Antibody Fv designs against Streptococcus pyridoxal kinase

Target, pyridoxal kinase from Streptococcus: MGDNGRLYQGFDRDYVEAMKDFCQQADVIIPNLTEAALLTGSPYLEEGSYDMTTIENLLRNLSRLGPRKVILTGISFETEKIGLAYFDKETNQVIYRMRKRYQSHFYGSGDLLMAILSAGYFHNLDFLKVCDLALDFLNKVLLFTLSSGRPLKYGLCYEPYIGYLFNGINELLEEKNEK

Starting Fv, with heavy chain (HC) and light chain (LC) each numbered sequentially: VH: EVKLEESGGGLVQPGGSMKLSCAASGFTFSGFIMDWVRQSPEKGLEWVAEIINPGDNLAIHYAESVKGRFTVSRDDSKSSVYLQMNSLRAEDTGIYYCSGDQFPYWGQGTLVTVSA VL: QVVLTQSPGIMSASPGEKVTITCSASSSLDYMYWFQQKPGTSPKLWIYSTYLKASGVPARFRGSGSGTSYSLTISRMEAEDAATYYCQQEDSDPLTFGGGTKLEIK

Predicted structure:
């Protein structure tokens, strides 16, 4: 896995090709900009170098790998906001979800975001609402972790917010069951 | 259980000063974003100030109506947040709440009356 | 700053009646919060992330909306729902509240 458009030590082109093969079989992929660049063979998009049209093109190119749904993470169009772009091949819709930015980089939050979105997918929840819950939850966790003085390398302090997350998931489950 | 308790309100003349305190218990205070929100019959709920303590990046924000007159601070060793209010005006009259973790936690409020 | 305009300012509803309170934003937002306040008490977080009920909030409450238009709906009014409801946004600085909607029981 790479960062800022660069491959980490120990990764090679065979690893990237394996990721492409996996994406062809996946229904949903959740790449960051580095992964997206590697998967599409395109240049890494630096902050400030892209607009919504650029992101839409990238999302459609990622969808051509096979997945029905693509969630591109770490999107920022202005310095105060960061979030995700969602593309659904079936509806041909691109939707953005942005939140306040407290850190220039989402260390550790990508795995947690993936876990929440996967749980929502597994339970067939309204995926955009799961995205909204995940972003709200992650911002609270990130801010708490930063405010507590815990180094980010030790991971996010999500434990105080587990109840908040579970309440949100249960609400979405109740909403689904009403239909 | 998180518990917030405001104190320090009362009657004050226009142009005067007052310091409000908010004591927290039942959780790790240092990880909370803390806010002051006031309420009056004329204006309803009005956000006043926020203090975030993200390590070396202390962030303090004020509503435009109080900027330059009010100062928010915190003492994590005492699990407390403070609001120093100077150059008070009649329009500052209201119930002042402290709130934590971006609004699930609220104190009971303390009344500030600014009147000649 | 983002101005939140609630409508109506005051309303009455009979038990069992469907109630809808609206909150209009002066610019586009991504999410909305709602608070309930009864006389003599502090506000309580009621809805977060536009549509998620806070712990202990009855199932009859539902939040919805996007962009500049948000609403809080009570599917069947109960006497205990009489209160003032405030919308609030923290999506754009500075944080702002709506003017409130006082909901009374008939």
């Amino acid at each position: 896995m790479g960062d800022n458009g660069r491959l980490y030590q120990g990764f090679d082109r065979d690893y990237v090709e394996a990721m492409k093969d996996f994406c062809q079989q996946a229904d949903v992929i959740i790449p960051n900009l580095t992964e997206a660049a590697l998967l599409t063979g395109s240049p890494y998009l630096e902050e400030g170098s892209y607009d919504m049209t650029t992101i839409e093109n990238l999302l459609r190119n990622l969808s051509r790998l096979g997945p029905r749904k693509v969630i591109l993470t770490g999107i920022s169009f202005e310095t105060e906001k960061i979030g995700l772009a969602y593309f659904d091949k079936e509806t041909n819709q691109v939707i953005y979800r942005m939140r306040k930015r407290y850190q220039s980089h989402f260390y550790g939050s990508g795995d947690l975001l993936m876990a929440i979105l996967s749980a929502g997918y597994f339970h067939n929840l309204d995926f955009l609402k799961v995205c909204d819950l995940a972003l709200d939850f992650l911002n609270k966790v990130l801010l708490f972790t930063l405010s507590s003085g815990r180094p980010l390398k030790y991971g996010l302090c999500y434990e105080p917010y587990i109840g908040y997350l579970f309440n949100g998931i249960n609400e979405l489950l109740e909403e689904k069951n009403e239909k | 259980e998180v518990k917030l308790e405001e104190s320090g309100g009362g009657l004050v003349q226009p142009g005067g000063s007052m310091k409000l305190s908010c004591a927290a218990s039942g959780f790790t205070f240092s990880g909370f974003i803390m806010d002051w929100v006031r309420q009056s019959p004329e204006k309803g709920l009005e956000w006043v100030a926020e203090i975030i303590n993200p390590g070396d990046n202390l962030a303090i924000h004020y509503a435009e109506s109080v900027k330059g007159r009010f100062t928010v601070s915190r003492d994590d060793s005492k699990s407390s947040v403070y609001l120093q209010m100077n150059s008070l005006r009649a329009e500052d009259t209201g119930i002042y709440y402290c709130s934590g973790d971006q609004f699930p936690y609220w104190g009971q409020g303390t009344l500030v009356t600014v009147s000649a | 700053q983002v101005v939140l305009t609630q409508s109506p300012g005051i309303m009455s509803a009979s038990p069992g009646e469907k109630v809808t309170i609206t909150c209009s934003a002066s610019s586009s937002l991504d999410y909305m919060y709602w608070f309930q306040q009864k006389p003599g008490t502090s506000p309580k977080l009621w809805i977060y992330s536009t549509y998620l009920k806070a712990s202990g909030v009855p199932a009859r409450f539902r939040g919805s909306g996007s962009g500049t238009s948000y609403s809080l709906t009570i599917s069947r009014m109960e006497a205990e729902d009489a209160a003032t409801y405030y919308c609030q946004q923290e999506d754009s600085d500075p944080l702002t509240f709506g003017g409130g909607t006082k909901l009374e029981i008939k």

All structures and outcomes described here are computed predictions, and none has been checked by experiment.

Candidate 1. LC Y51W and LC K53R, both in CDR-L2, were made together in the starting design and were predicted to improve binding. LC Y51 had lain against target K129 and D132, hydrogen bonding to D132 and to the backbone of K129. Tryptophan gave up the backbone bond, kept the other contacts and reached target L172, which LC L52 stopped touching. LC R53 did what lysine had done, resting against target E171, forming a salt bridge with it and making a backbone hydrogen bond to N167. The larger indole may have covered this helical surface better while still offering a hydrogen bond donor, but the two changes were not tested separately. This candidate became the template.

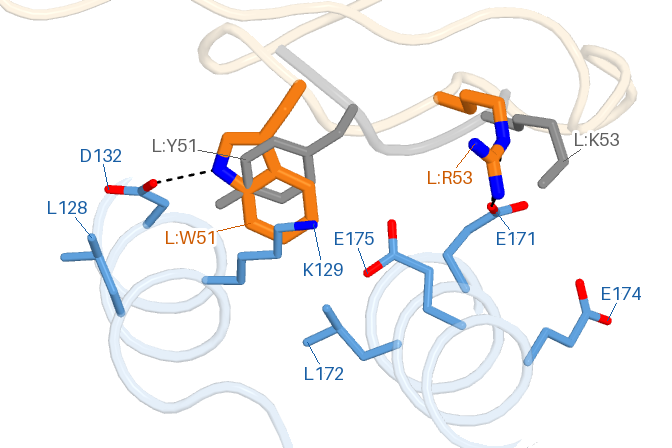
LC Y51W and LC K53R near target K129, D132, E171 and L172, with old side chains in gray, new ones in orange and target residues in blue. Each close-up shows one of several predicted models, with close polar atoms joined by dashes; a bond that most other predictions lack is treated as absent in the text.

Candidate 2. With LC R53F, the modelled interaction got much weaker. Arginine had paired with target E171, on a helix that also carries the acidic E174 and E175. The phenylalanine variant could not be placed reliably on the target, so its contacts were unknown. Removing a positive charge beside this acidic stretch was a plausible cause, since both lysine and arginine had formed the salt bridge. The template was kept.

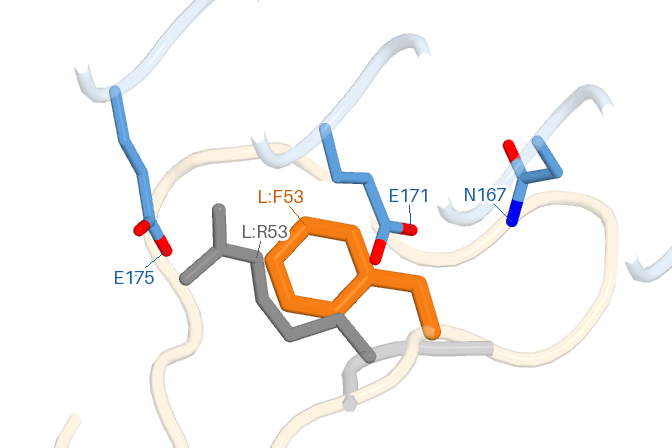
LC R53F with target N167, E171 and E175.

Candidate 3. HC I52S in CDR-H2 and LC Y31D in CDR-L1 were predicted to be tolerated, with binding about unchanged. HC I52 had only grazed target S147, and serine made no lasting contact. LC D31 stayed against target R99, as tyrosine had, and added a salt bridge to it, but also brought a negative charge close to target D136. Attraction and repulsion may have offset each other. Elsewhere, LC D30 gained a backbone hydrogen bond to target R99, while HC F32 lost contact with target F144. Neither change was carried forward.

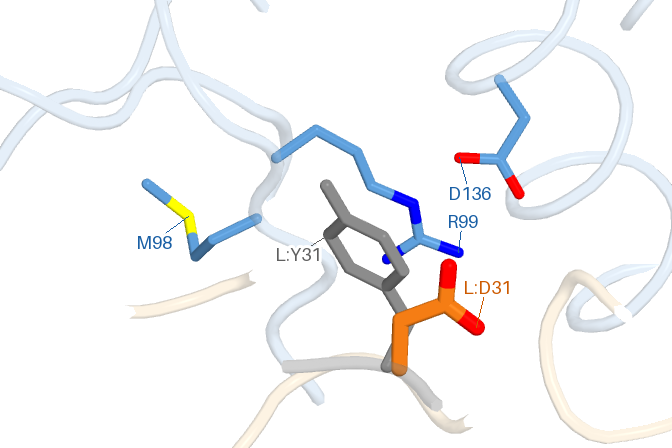
LC Y31D with target M98, R99 and D136.

Candidate 4. The combination of HC G31I in CDR-H1 and LC W51H was expected to be a weaker binder. The backbone of HC G31 had hydrogen bonded to target S147, whereas isoleucine had no consistent partner. LC H51 still touched target K129 but lost tryptophan's contact with L172 and both its packing and its hydrogen bond with D132. The smaller ring probably covered too little of this surface, and a branched residue may have suited the HC loop less well than glycine. Either could have accounted for the result, and both were dropped.

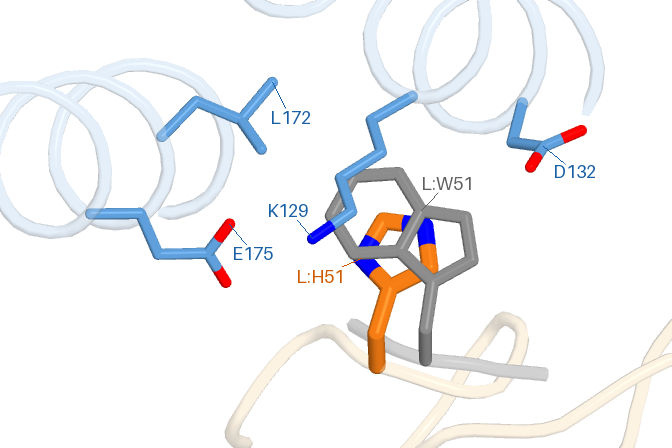
LC W51H with target K129, D132, L172 and E175.

Candidate 5. LC D93L, in CDR-L3, left predicted binding essentially the same. Aspartate had formed a salt bridge with target K100, and leucine found nothing to replace it. HC F32 also came away from target F144. The salt bridge therefore seemed to contribute little, as often happens when a charge pair is exposed to water. The template retained aspartate.

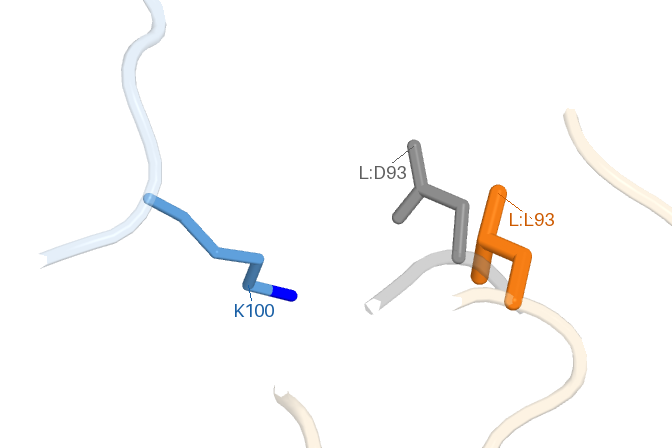
LC D93L with target K100.

Candidate 6. HC S30K in CDR-H1, together with HC D101V in CDR-H3, was predicted to be advantageous. HC position 30 had no stable target contact as either serine or lysine, and HC position 101 only brushed target K140 as either aspartate or valine. The differences appeared on the other chain. LC Y33 gained a hydrogen bond to target K140, LC S49 gained one to target D136, and LC Y48 shifted its packing from target Y164 to L133, while LC W51 lost touch with target L172. The changed residues' own contacts did not explain the gain, and neither change could be credited alone. Both entered the template.

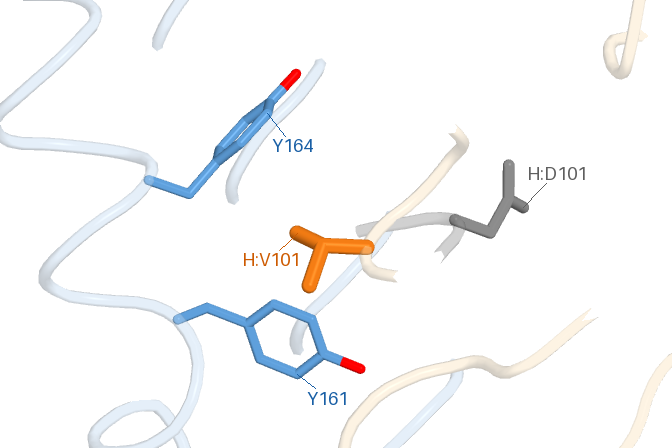
HC D101V with target Y161 and Y164, the previous binder overlaid on the new pose.

Candidate 7. HC P104D, in CDR-H3, was predicted to be highly damaging. Proline had made no persistent contact in the template. Aspartate formed a salt bridge with target K140, and HC E50 formed another with target K100, but the binder shifted on the target. HC Q102 lost its packing against target K140, HC I52 left target L143, and LC D30 lost its salt bridge to target K81. Proline restricts the backbone and may have held CDR-H3 in a useful shape, which new charge pairs could not make up for. The change was discarded.

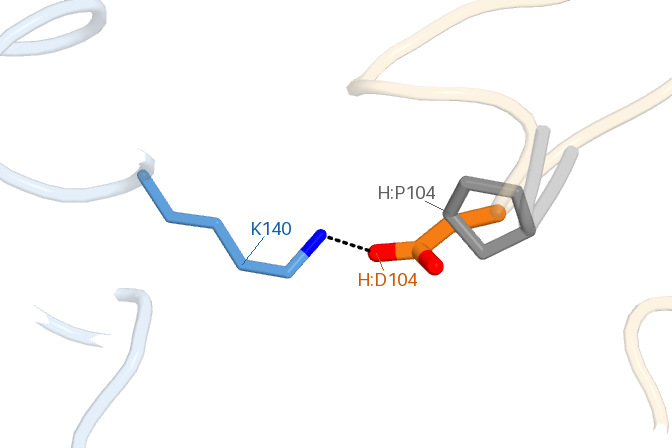
HC P104D with target K140, the previous binder overlaid on the new pose.

Candidate 8. LC D30S and LC Y31N, neighbours in CDR-L1, were predicted to impair binding severely. LC D30 had formed a salt bridge with target K81 and rested on M98, while LC Y31 had lain against target R99. Serine instead hydrogen bonded to the backbone of target M98, and asparagine to target D136. LC Y33 lost its own bond to target D136, and HC I52 again left target L143. Small neutral side chains apparently served this basic region poorly, supplying hydrogen bonds but neither packing nor a complementary charge. The share of each change was unresolved, and the template stood.

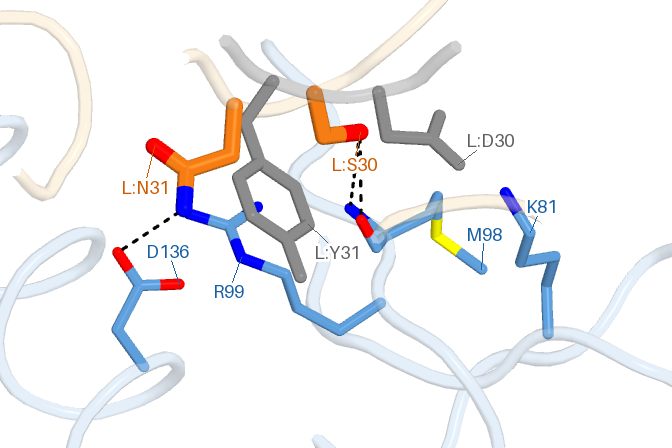
LC D30S and LC Y31N with target K81, M98, R99 and D136.

Candidate 9. HC F32L in CDR-H1 and HC I52L in CDR-H2 made no appreciable difference to the modelled interaction. HC F32 had touched target P160 and Y161, and leucine kept only Y161. HC I52 had sat against target L143 and S147, whereas leucine just skimmed S147. LC Y33 also lost its hydrogen bond to target K140. This largely nonpolar patch seemed to accept somewhat looser packing from other hydrophobic side chains. The changes were not adopted.

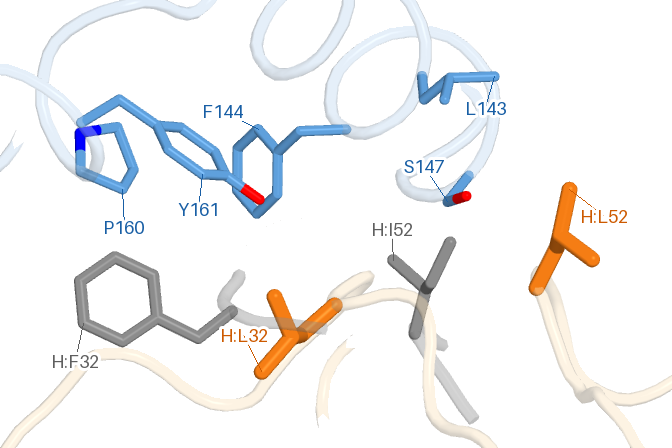
HC F32L and HC I52L with target L143, F144, S147, P160 and Y161.

Candidate 10. The variant with LC L52M, in CDR-L2, was predicted to bind far worse. Leucine had nestled against target K129, D132 and L133. Methionine kept L133 and reached G168, but lost K129 and D132. LC Y48 moved from target L133 to Y164, LC S49 lost a hydrogen bond to target R99, and HC I52 lost contact with target L143. A slender, flexible side chain may have filled the space between the target helices less firmly, although the contacts only partly explained so large an effect. Leucine stayed in the template.

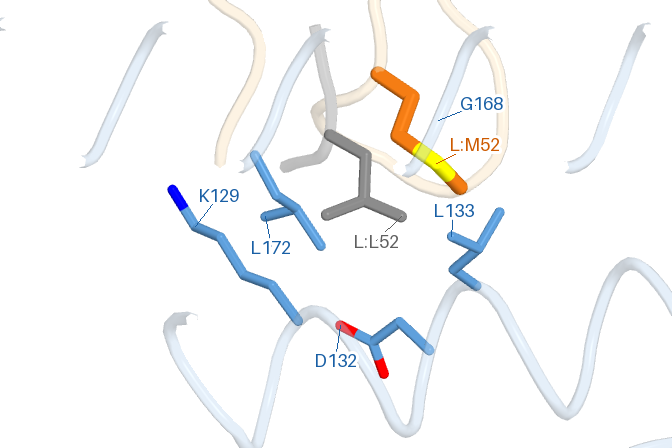
LC L52M with target K129, D132, L133, G168 and L172.

Candidate 11. The variant with LC L52F was predicted to bind better. Like leucine, phenylalanine contacted target K129 and L133. It gave up D132 but extended to G168 and L172, spanning both helices. The binder shifted, with LC Y48 leaving target L133 to lie against Y164 and hydrogen bond to its backbone. LC D30 exchanged its salt bridge to target K81 for a hydrogen bond to the backbone of target M98. Methionine had also reached target G168, so that contact alone was evidently insufficient. A broad, rigid ring probably filled the room beside the glycine while holding the nonpolar side chains on both sides. This candidate became the template.

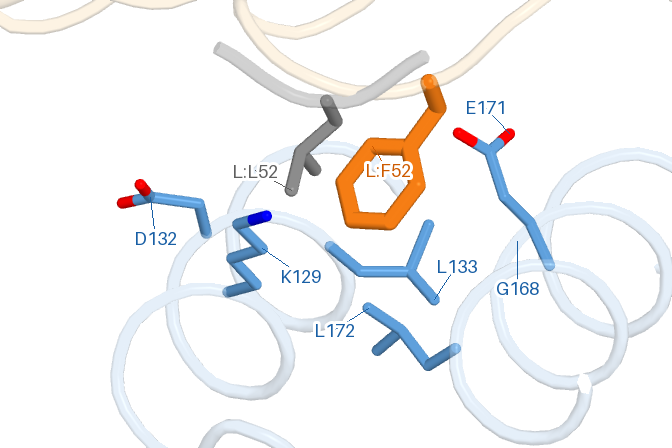
LC L52F with target K129, D132, L133, G168, E171 and L172.

Candidate 12. LC D91K, in CDR-L3, weakened the modelled interaction. Aspartate had engaged target K81 through a salt bridge and a backbone hydrogen bond, and lysine preserved only the backbone bond. LC Y48 also lost its hydrogen bond to the backbone of target G168. The reversal removed a charge pair and put a positive side chain by a basic region, which probably explained the decline. It was not retained.

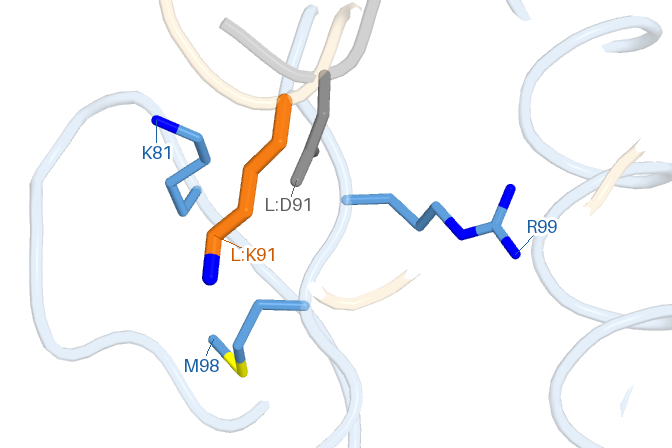
LC D91K with target K81, M98 and R99.

Candidate 13. LC Y33P in CDR-L1, combined with LC W51F, was expected to give a weaker binder. LC Y33 had hydrogen bonded to target D136 and K140, and proline made no regular contact. LC F51 remained on target K129 but no longer touched D132, and its ring had no donor for the hydrogen bond that tryptophan had made there. LC S49 traded its bonds to target R99 and the D132 backbone for one to D136. Both changes removed polar groups facing charged target residues, so either may have been responsible. The template was unchanged.

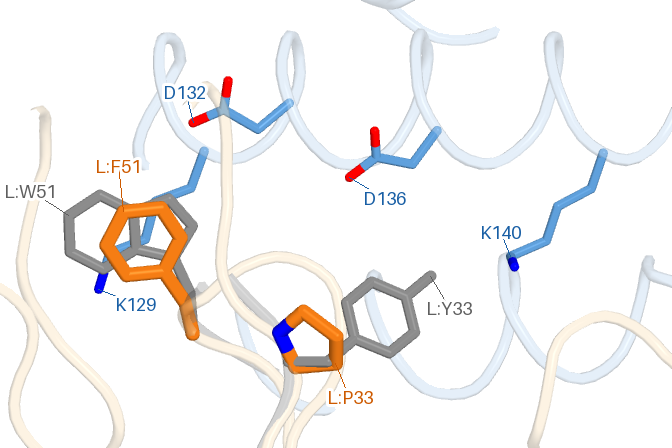
LC W51F and LC Y33P with target K129, D132, D136 and K140.

Candidate 14. HC Q102D, in CDR-H3, was predicted to be tolerated without improving binding. Aspartate lay against target K140 and Y161, as glutamine had, and added a hydrogen bond to Y161. That bond may only have repaid the cost of partly shielding a charged group from water. Glutamine was kept.

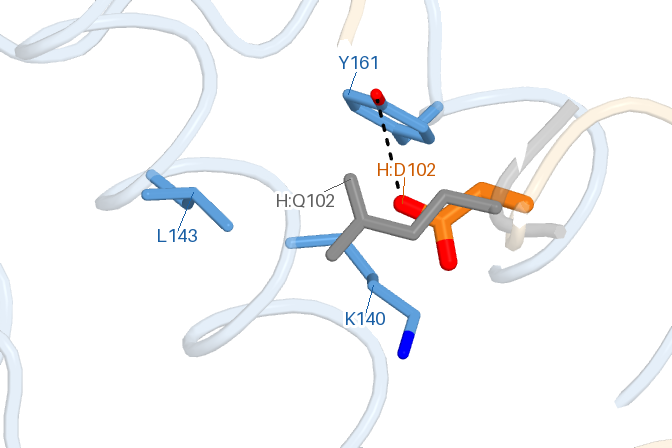
HC Q102D with target K140, L143 and Y161.

Candidate 15. LC Y33W and the framework change LC Y48W were together expected to produce a much weaker binder. LC W33 rested on target K140 but lost tyrosine's hydrogen bonds to D136 and K140. LC W48 packed against target L133 and Y164 but lost the bonds to N167 and to the backbones of Y164 and G168. LC R53 also lost its backbone bond to target N167. Added bulk apparently could not substitute for well-placed hydroxyl groups, although the two positions were not separated. Both changes were rejected.

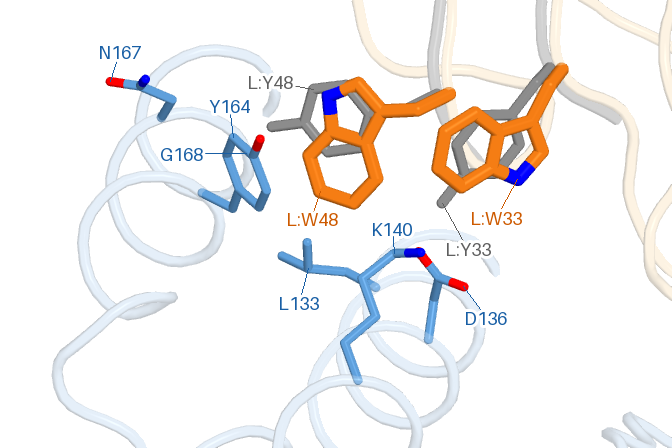
LC Y48W and LC Y33W with target L133, D136, K140, Y164, N167 and G168.

The best design overall was candidate 11, carrying HC S30K, HC D101V, LC Y51W, LC L52F and LC K53R. It was predicted to bind far better than the starting design, and its interface was modelled with confidence.

Final sequence: VH: EVKLEESGGGLVQPGGSMKLSCAASGFTFKGFIMDWVRQSPEKGLEWVAEIINPGDNLAIHYAESVKGRFTVSRDDSKSSVYLQMNSLRAEDTGIYYCSGVQFPYWGQGTLVTVSA VL: QVVLTQSPGIMSASPGEKVTITCSASSSLDYMYWFQQKPGTSPKLWIYSTWFRASGVPARFRGSGSGTSYSLTISRMEAEDAATYYCQQEDSDPLTFGGGTKLEIK

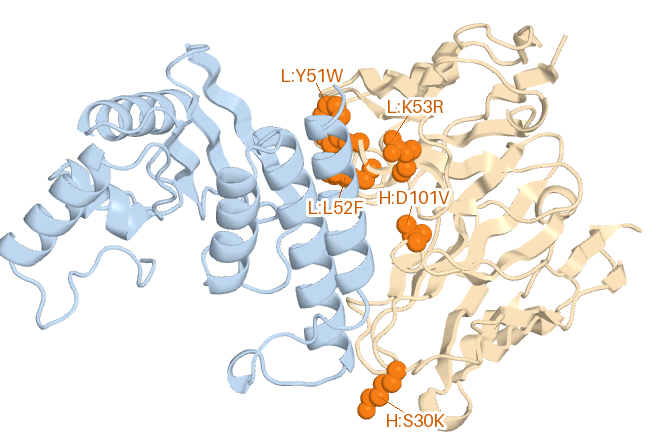
The whole final complex, with the target in pale blue, the binder in pale orange and side chains that differ from the start as orange spheres.

Against this target, the predictions favored an interface centred on CDR-L2. They favored a large aromatic with a hydrogen bond donor at LC 51, facing target K129 and D132, phenylalanine at LC 52 between target L133, G168 and L172, and a positive side chain at LC 53 for target E171. Tyrosines were preferred at LC 33, for target D136 and K140, and at LC 48, for target Y164, N167 and G168, though that evidence came from paired changes. Near the basic target residues K81 and R99, the predictions favored aspartate at LC 91 and keeping LC D30 and LC Y31 over a small neutral pair.

The HC covered target K140, L143, F144, S147, P160, Y161 and Y164. Here the predictions favored proline at HC 104 and the pair HC K30 and HC V101, while HC 32, HC 52 and HC 102 allowed some variation, as did LC 93. The changes they argued against most directly were methionine at LC 52, phenylalanine at LC 53, a positive charge at LC 91 and aspartate at HC 104. An extra salt bridge or hydrogen bond was not in itself enough to improve predicted binding, especially when existing packing was lost.